A binder to this site on the DUF2158 domain-containing protein from Aeromonas had to accommodate a mixed surface, where aliphatic side chains on short strands lay beside acidic and hydroxyl-bearing residues. The chemical problem was to cover the nonpolar groups without leaving the polar ones buried and unpaired. The starting design was a 121-residue nanobody (VHH), numbered here sequentially along its chain, as is the target. All structures and changes in binding were computed, and none was checked by experiment.

Target sequence: MGRRLGGRMKVGEAVKLKGGGPSMTILIVDEVSAECLWFTSDYQLQRATFPLAVLDLVKKEIPYTPPKPGLSRTL

Starting nanobody: EVQLVESGGGLVQAGGSLRLSCAASGRTSSIASMGWFRQAPGKERTFVARIWFSDGSTYYADSVKGRFTISRDNAKNTVYLQMNSLKPEDTAIYYCAAIVRLPGFRQERYWGQGTQVTVSS

Here is the predicted structure of the unmutated complex.
Amino acid sequence: MGRRLGGRMKVGEAVKLKGGGPSMTILIVDEVSAECLWFTSDYQLQRATFPLAVLDLVKKEIPYTPPKPGLSRTL
Amino acid sequence: EVQLVESGGGLVQAGGSLRLSCAASGRTSSIASMGWFRQAPGKERTFVARIWFSDGSTYYADSVKGRFTISRDNAKNTVYLQMNSLKPEDTAIYYCAAIVRLPGFRQERYWGQGTQVTVSS
Repeated sequence: MGRRLGGRMKVGEAVKLKGGGPSMTILIVDEVSAECLWFTSDYQLQRATFPLAVLDLVKKEIPYTPPKPGLSRTL
Repeated sequence: EVQLVESGGGLVQAGGSLRLSCAASGRTSSIASMGWFRQAPGKERTFVARIWFSDGSTYYADSVKGRFTISRDNAKNTVYLQMNSLKPEDTAIYYCAAIVRLPGFRQERYWGQGTQVTVSS
């Protein structure tokens, strides 16, 4: 069973540096690099470019998937 | 609304050098980056190099790192690809590309017509 999705970074996605740092938004992206935006704690807009190799997607919390009901009704 | 014109391709012997140029015209103020791609016969178009206009950062494919250099003339909206230590596997059509900012966090890519680079052994 193959992967469900490729791990491509896209415009609008949230990313962070692999070494740590603030969550950033991808503004422009190409095959190997991205321009990202973020705000400092005092709300100053920052912009910089990064190689994709040093970025991780900031994972959204996956909505809780409850245990399967049904066959386990032998409570 | 951005036009890109490449020049500087040609035939060169292995170990030689070429310099490609790409001139941008039209609505150039919206350009975020320019770069180079290449396509060998029967292969997909692949990334070679890019320069970002916002901070001057450059990025290279591993296969060309240390041999190729991308640079920009800000006054002329022109980027260059200096190709040194050329190898037969560098033979391809080289395309200039620009990424343009669009409203609403969108982008659009423009391509030049391509210029042939042939490296003979």

Each variant was built from, and compared with, the working design, meaning the best one found up to that point.

## Variant 1: S54D/R101Y

Binder Ser54, in CDR2, hydrogen-bonded to target Glu35. Binder Arg101, in CDR3, formed a salt bridge with the same glutamate, packed against target Ile28 and lay near the like charge of target Arg47. The predicted affinity conferred by S54D/R101Y trailed that of the working design, and the edits were dropped. The variant could not be placed reliably on the target. Adding a carboxylate near Glu35 while removing its positive partner may have been unfavorable, although the two effects were not separated.

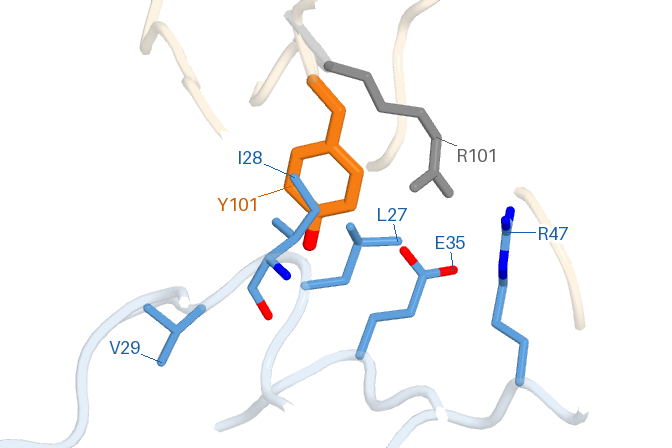
R101Y overlaid on the earlier pose, with the old side chain gray, the new one orange, and target residues including Ile28, Glu35 and Arg47 blue. The close-ups each come from a single predicted structure, whose polar contacts are dashed; a bond that most other predictions lack is treated as absent in the text.

## Variant 2: R50P/D55E

In CDR2, Arg50 formed salt bridges with target Asp30 and Glu31, while Asp55 packed against and hydrogen-bonded to target Thr49. When introduced into the binder, R50P/D55E impaired predicted binding and was not kept. No dependable model of the complex emerged. Proline lacks a backbone NH and may have disturbed the binder's strand, or glutamate may have been too long for the Thr49 contact.

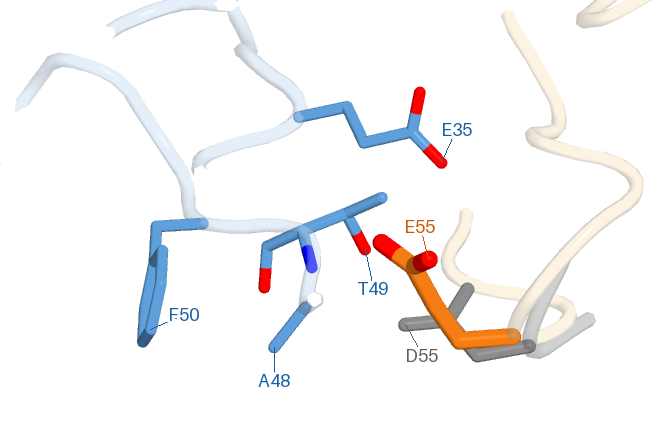
D55E overlaid on the earlier pose, near target Ala48, Thr49 and Phe50.

## Variant 3: A32S

Ala32, in CDR1, rested against target Ile28. Introducing A32S left the predicted affinity about unchanged, and alanine was retained. Serine kept the Ile28 contact, suggesting that either small side chain fitted. The salt bridge from binder Arg101 to target Glu35 disappeared in this model, with no evident net cost.

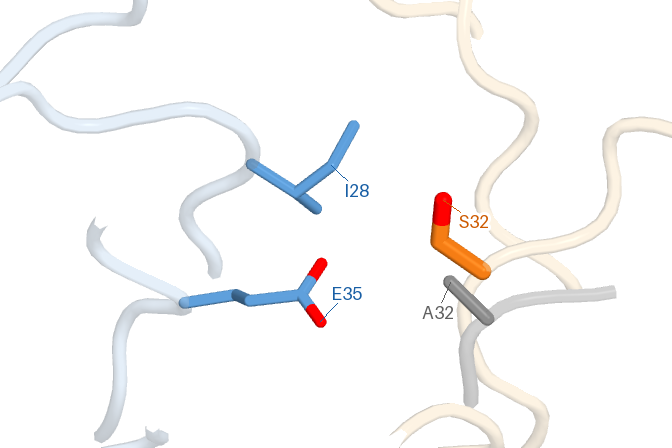
A32S with target Ile28 and Glu35.

## Variant 4: Y59W/R101S

Tyr59, in CDR2, lay against target Ser33, Phe50 and Pro51 and hydrogen-bonded to Thr49. Binder Arg101 touched target Ile28 and Glu35. Against the working design, Y59W/R101S was predicted to give a poorer binder and was set aside. Its binding geometry was uncertain. The larger indole may have fitted badly, or serine may have been too short to replace the arginine's contacts.

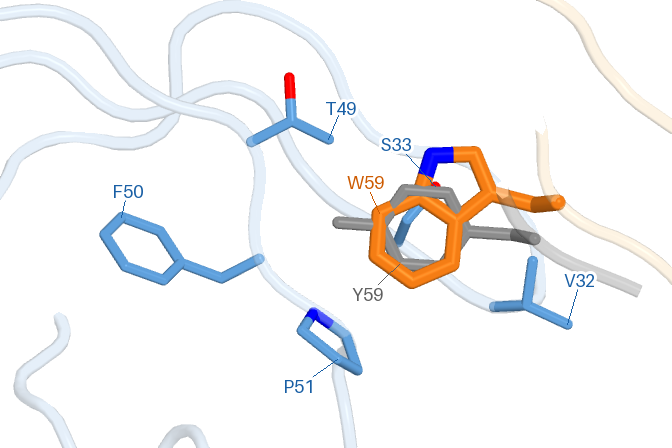
Y59W with target Ser33, Thr49, Phe50 and Pro51.

## Variant 5: F105T

Phe105, in CDR3, packed against target Leu27. Given F105T, predicted binding stayed roughly level, and phenylalanine remained. Threonine only grazed target Val11, while binder Tyr59 gained hydrogen bonds to the backbone of target Thr49 and Phe50. Either the ring contributed little at this stage or those gains offset its loss.

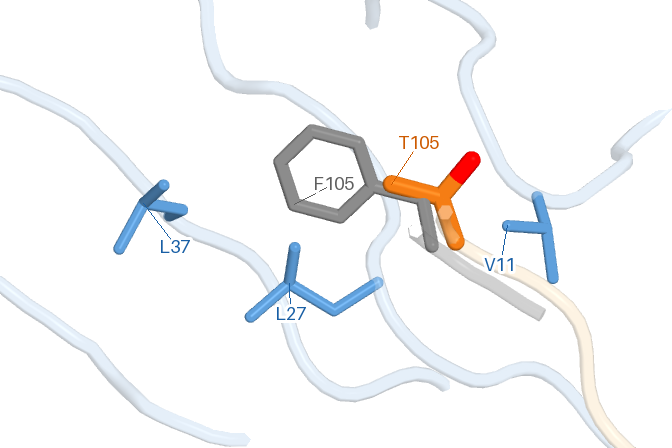
F105T with target Val11, Leu27 and Leu37.

## Variant 6: Y59I

This edit replaced Tyr59 alone, with its packing against target Ser33, Phe50 and Pro51 and its hydrogen bond to Thr49. The predicted affinity conferred by Y59I about equaled that of the working design, which kept tyrosine. Isoleucine contacted target Val32, Ser33 and Pro51. Nonpolar packing apparently could stand in for the ring and its hydroxyl in this background.

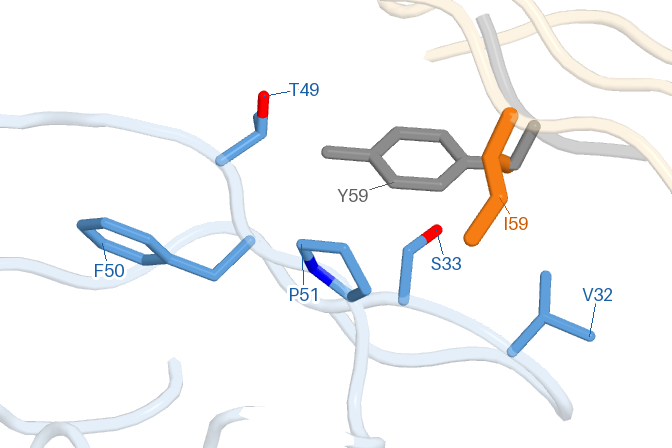
Y59I with target Val32, Ser33, Thr49, Phe50 and Pro51.

## Variant 7: Q107P

Gln107, in CDR3, touched target Val11 and Ile28 and hydrogen-bonded to the backbone of Val29. When introduced, Q107P had no appreciable effect on predicted binding and was not adopted. Proline retained only the Ile28 contact. The glutamine's other interactions may have been worth little, or a stiffer loop may have compensated.

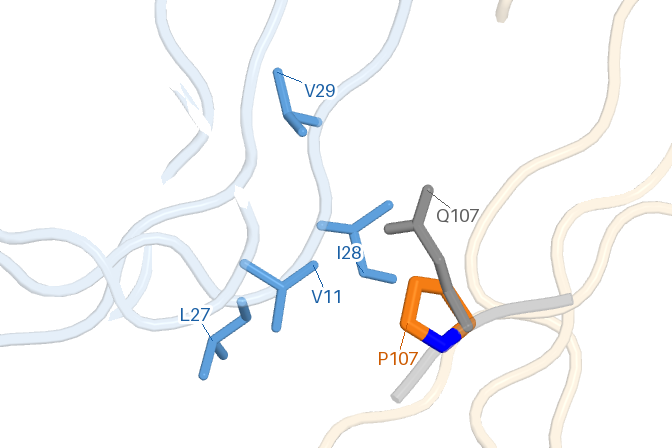
Q107P with target Val11, Ile28 and Val29.

## Variant 8: R50T/D55T

Binder Arg50 paired with target Asp30 and Glu31, and binder Asp55 hydrogen-bonded to target Thr49, including its backbone. Introducing R50T/D55T increased the predicted affinity, and the variant became the working design. Thr50 hydrogen-bonded to Asp30, and Thr55 kept packing and hydrogen bonding at Thr49. Binder Tyr59 also gained hydrogen bonds to the backbone of target Thr49 and Phe50.

The Arg50 salt bridges were therefore dispensable in this combination. Compact neutral side chains may have been cheaper to bury than charged ones, but neither edit could be credited alone.

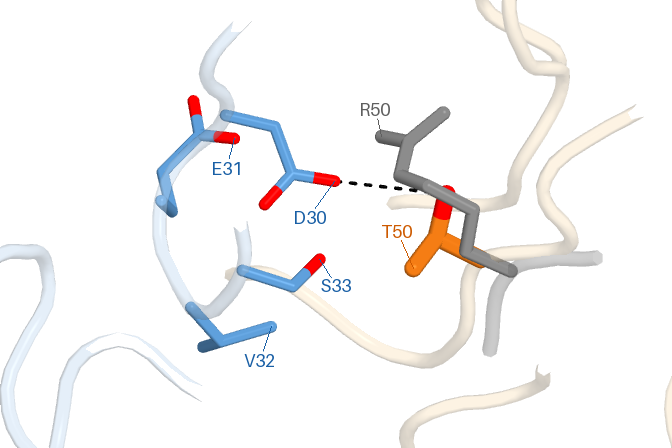
R50T with target Asp30, Glu31, Val32 and Ser33.

## Variant 9: W52Y

Trp52, in CDR2, sat centrally against target Ile28, Ser33, Ala34, Glu35 and Thr49, with a hydrogen bond to Ser33. Against the working design, W52Y was predicted to give a better binder and was carried forward. Tyrosine preserved those contacts and added hydrogen bonds to the backbone of Ser33 and Ala34. The likely advantage was a ring that still covered the patch while its hydroxyl satisfied main-chain polar groups.

Elsewhere, binder Ser57 came to rest against target Thr49, and binder Phe105 reached target Gly12. Binder Gln107 lost its packing with target Ile28.

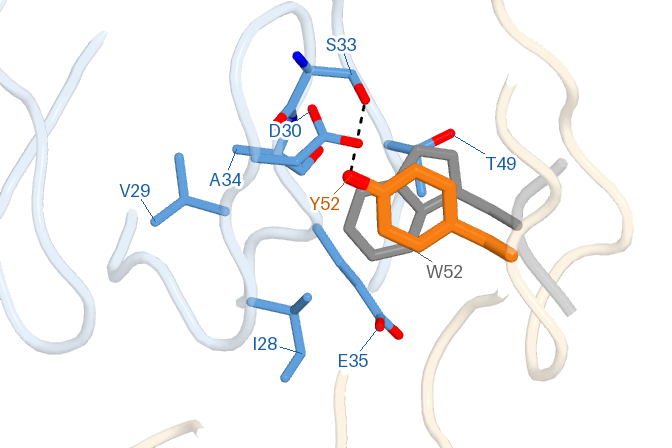
W52Y with target Ile28, Ser33, Ala34, Glu35 and Thr49.

## Variant 10: S54R/R101E

Binder Ser54 and Arg101 both engaged target Glu35, through a hydrogen bond and a salt bridge respectively. Given S54R/R101E, predicted binding dropped sharply, and both edits were rejected. The modelled complex was too uncertain to assign contacts. Glu101 may have been repelled by Glu35 despite the nearby target Arg47, and Arg54 may have crowded the site. Every variant that replaced Arg101 fared worse, but each also carried a second edit.

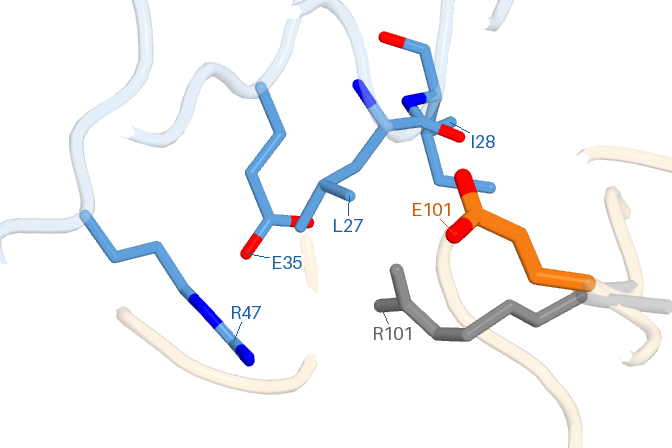
R101E overlaid on the earlier pose, near target Ile28, Glu35 and Arg47.

## Variant 11: F105T

This edit was revisited in the updated binder, where Phe105 lay against target Val11, Gly12, Thr25 and Leu27. The predicted affinity conferred by F105T trailed that of the working design, so phenylalanine stayed. Threonine made only glancing contact with Val11 and Gly12. The ring now covered a broader patch than in variant 5, which probably explained why a once neutral edit had become costly.

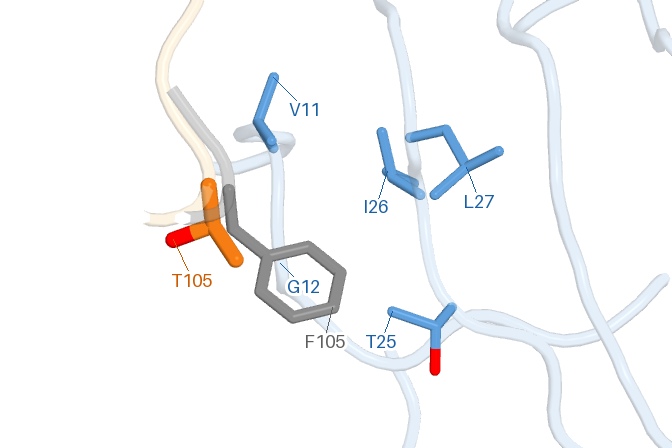
F105T with target Val11, Gly12, Thr25 and Leu27.

## Variant 12: T55N/V100F

By this stage binder Thr55 packed against target Thr49 without a hydrogen bond, and Val100, in CDR3, had no persistent contact with the target. When introduced, T55N/V100F improved predicted binding, and the variant became the working design. Asn55 hydrogen-bonded to Thr49, binder Ser57 lost its packing there, and Phe100 likewise made no lasting target contact. The regained hydrogen bond was a plausible cause, but an indirect effect of Phe100 on CDR3 conformation could not be excluded.

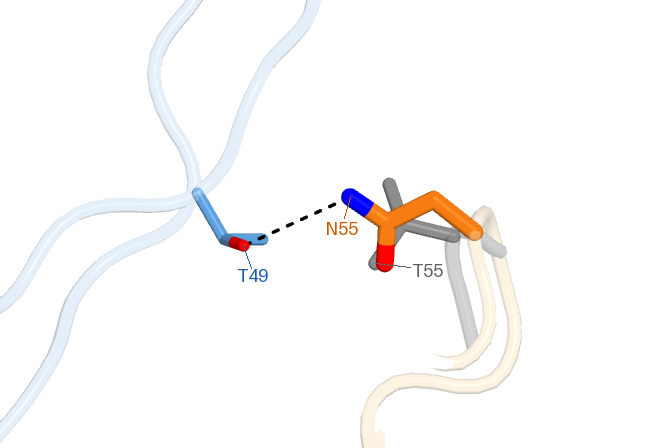
T55N with target Thr49.

## Variant 13: S57H/Y59V

Ser57, in CDR2, hydrogen-bonded to target Thr49. Binder Tyr59 packed against target Ser33, Thr49, Phe50 and Pro51 and hydrogen-bonded to Thr49 and Phe50. Introducing S57H/Y59V greatly decreased the predicted affinity, and the pair was discarded. No credible binding arrangement was found. Since isoleucine had been tolerated at position 59, crowding by histidine was a reasonable suspect. However, valine is smaller than isoleucine, and Tyr59 had gained contacts since that test.

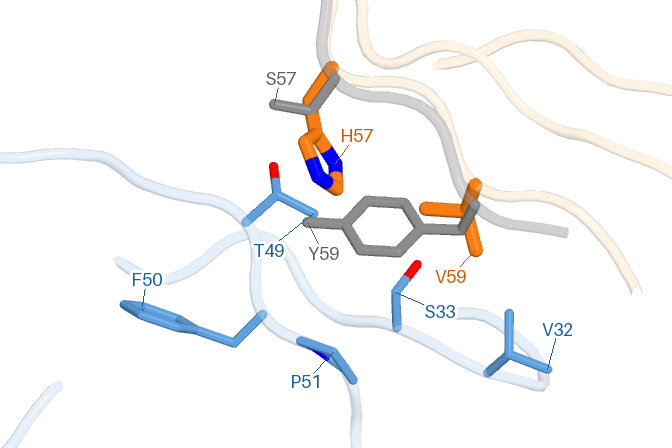
S57H/Y59V with target Ser33, Thr49, Phe50 and Pro51.

## Variant 14: S57E

Here binder Ser57, the hydrogen-bond partner of target Thr49, was changed alone. Against the working design, S57E was predicted to give a much poorer binder and was not kept. The variant lacked a well-defined position on the target. Together with the histidine result, this suggested little room beside Thr49 for a larger side chain, with burial of charge a possible further penalty.

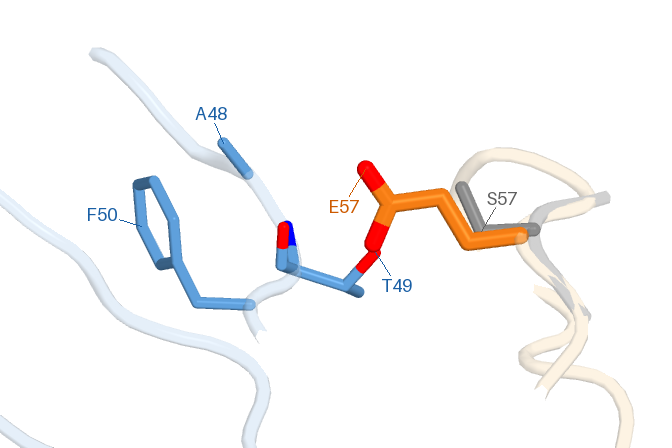
S57E overlaid on the earlier pose, near target Ala48, Thr49 and Phe50.

## Variant 15: R109Y

Arg109, in CDR3, formed a salt bridge with target Glu31. Given R109Y, predicted binding fell steeply, and arginine was retained. No new contacts could be assigned reliably. With binder Arg50 already replaced, Arg109 had been the remaining positive partner of Glu31, and a neutral tyrosine probably could not fill that role.

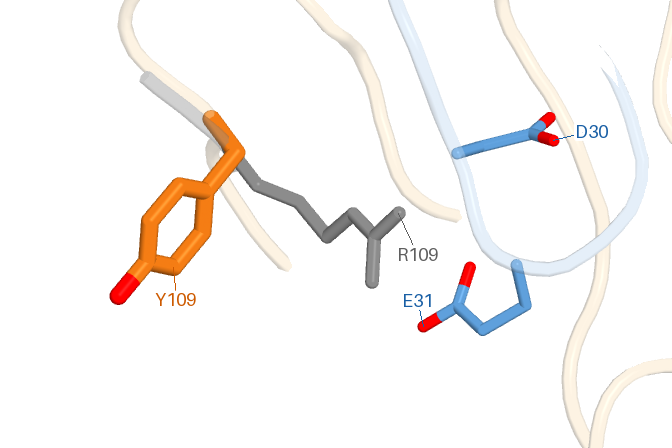
R109Y overlaid on the earlier pose, near target Asp30 and Glu31.

## Variant 16: I99F/F105T

In CDR3, Ile99 packed against target Ile28, and Phe105 covered target Val11, Gly12, Thr25 and Leu27. The predicted affinity conferred by I99F/F105T fell far short of the working design's, and the edits were rejected. The model gave no trustworthy interface. F105T alone had cost less in variant 11, so a poor fit of Phe99 against Ile28 may have added to the loss, although the backgrounds differed.

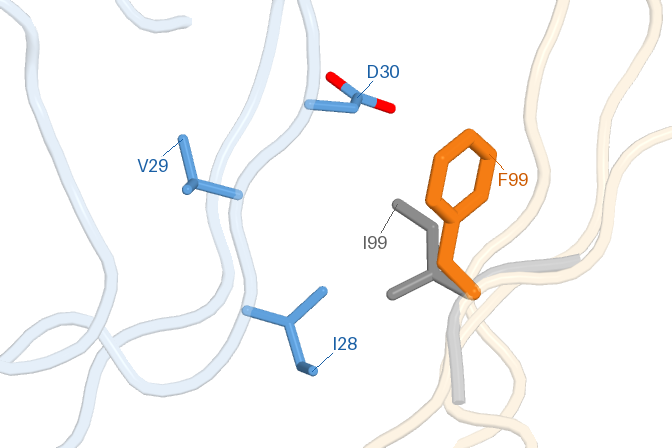
I99F overlaid on the earlier pose, near target Ile28, Val29 and Asp30.

## The resulting design

Variant 12 was the best overall, differing from the start by R50T/W52Y/D55N/V100F. It was predicted to bind far better than the starting nanobody, with moderate confidence in the modelled interface.

Final nanobody: EVQLVESGGGLVQAGGSLRLSCAASGRTSSIASMGWFRQAPGKERTFVATIYFSNGSTYYADSVKGRFTISRDNAKNTVYLQMNSLKPEDTAIYYCAAIFRLPGFRQERYWGQGTQVTVSS

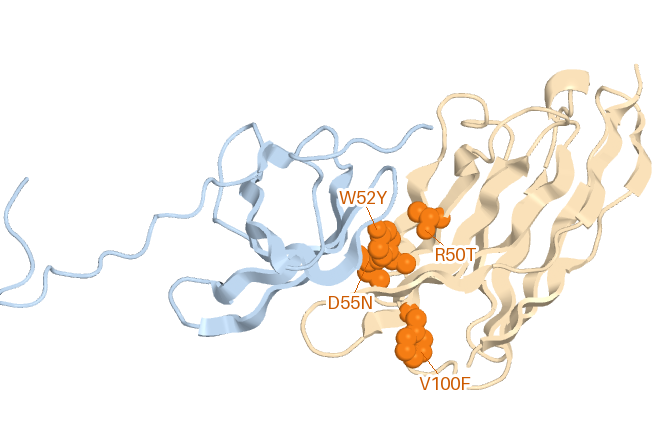
The whole final complex, with the target pale blue, the binder pale orange and the side chains that differ from the start as orange spheres.

## What the predictions favored

At the center, the predictions favored tyrosine at binder position 52, combining aromatic packing with hydrogen bonds to the backbone of target Ser33 and Ala34. Target Thr49 was best served by compact, neutral polar groups at binder positions 55 and 57, alongside Tyr59, although isoleucine was tolerated at 59 early on. Threonine at 50 was favored as part of a pair, but made no listed contact in the final model.

The nonpolar surface suited binder Phe105 over target Val11, Gly12, Thr25 and Leu27, and a small residue at 32 with Ile99 against target Ile28. Framework Phe37 and Phe47 touched target Glu31 and Val32 but were never varied. Among the charged contacts, the predictions supported Arg109 opposite target Glu31 and, less conclusively, Arg101 with Ser54 opposite target Glu35.

The clearest changes to avoid were glutamate at 57, tyrosine in place of Arg109, and threonine at 105 once the ring covered its wider patch. Proline at 50, acidic residues near target Glu35 and added bulk at 57 or 99 were also suspect, though that evidence came largely from paired edits.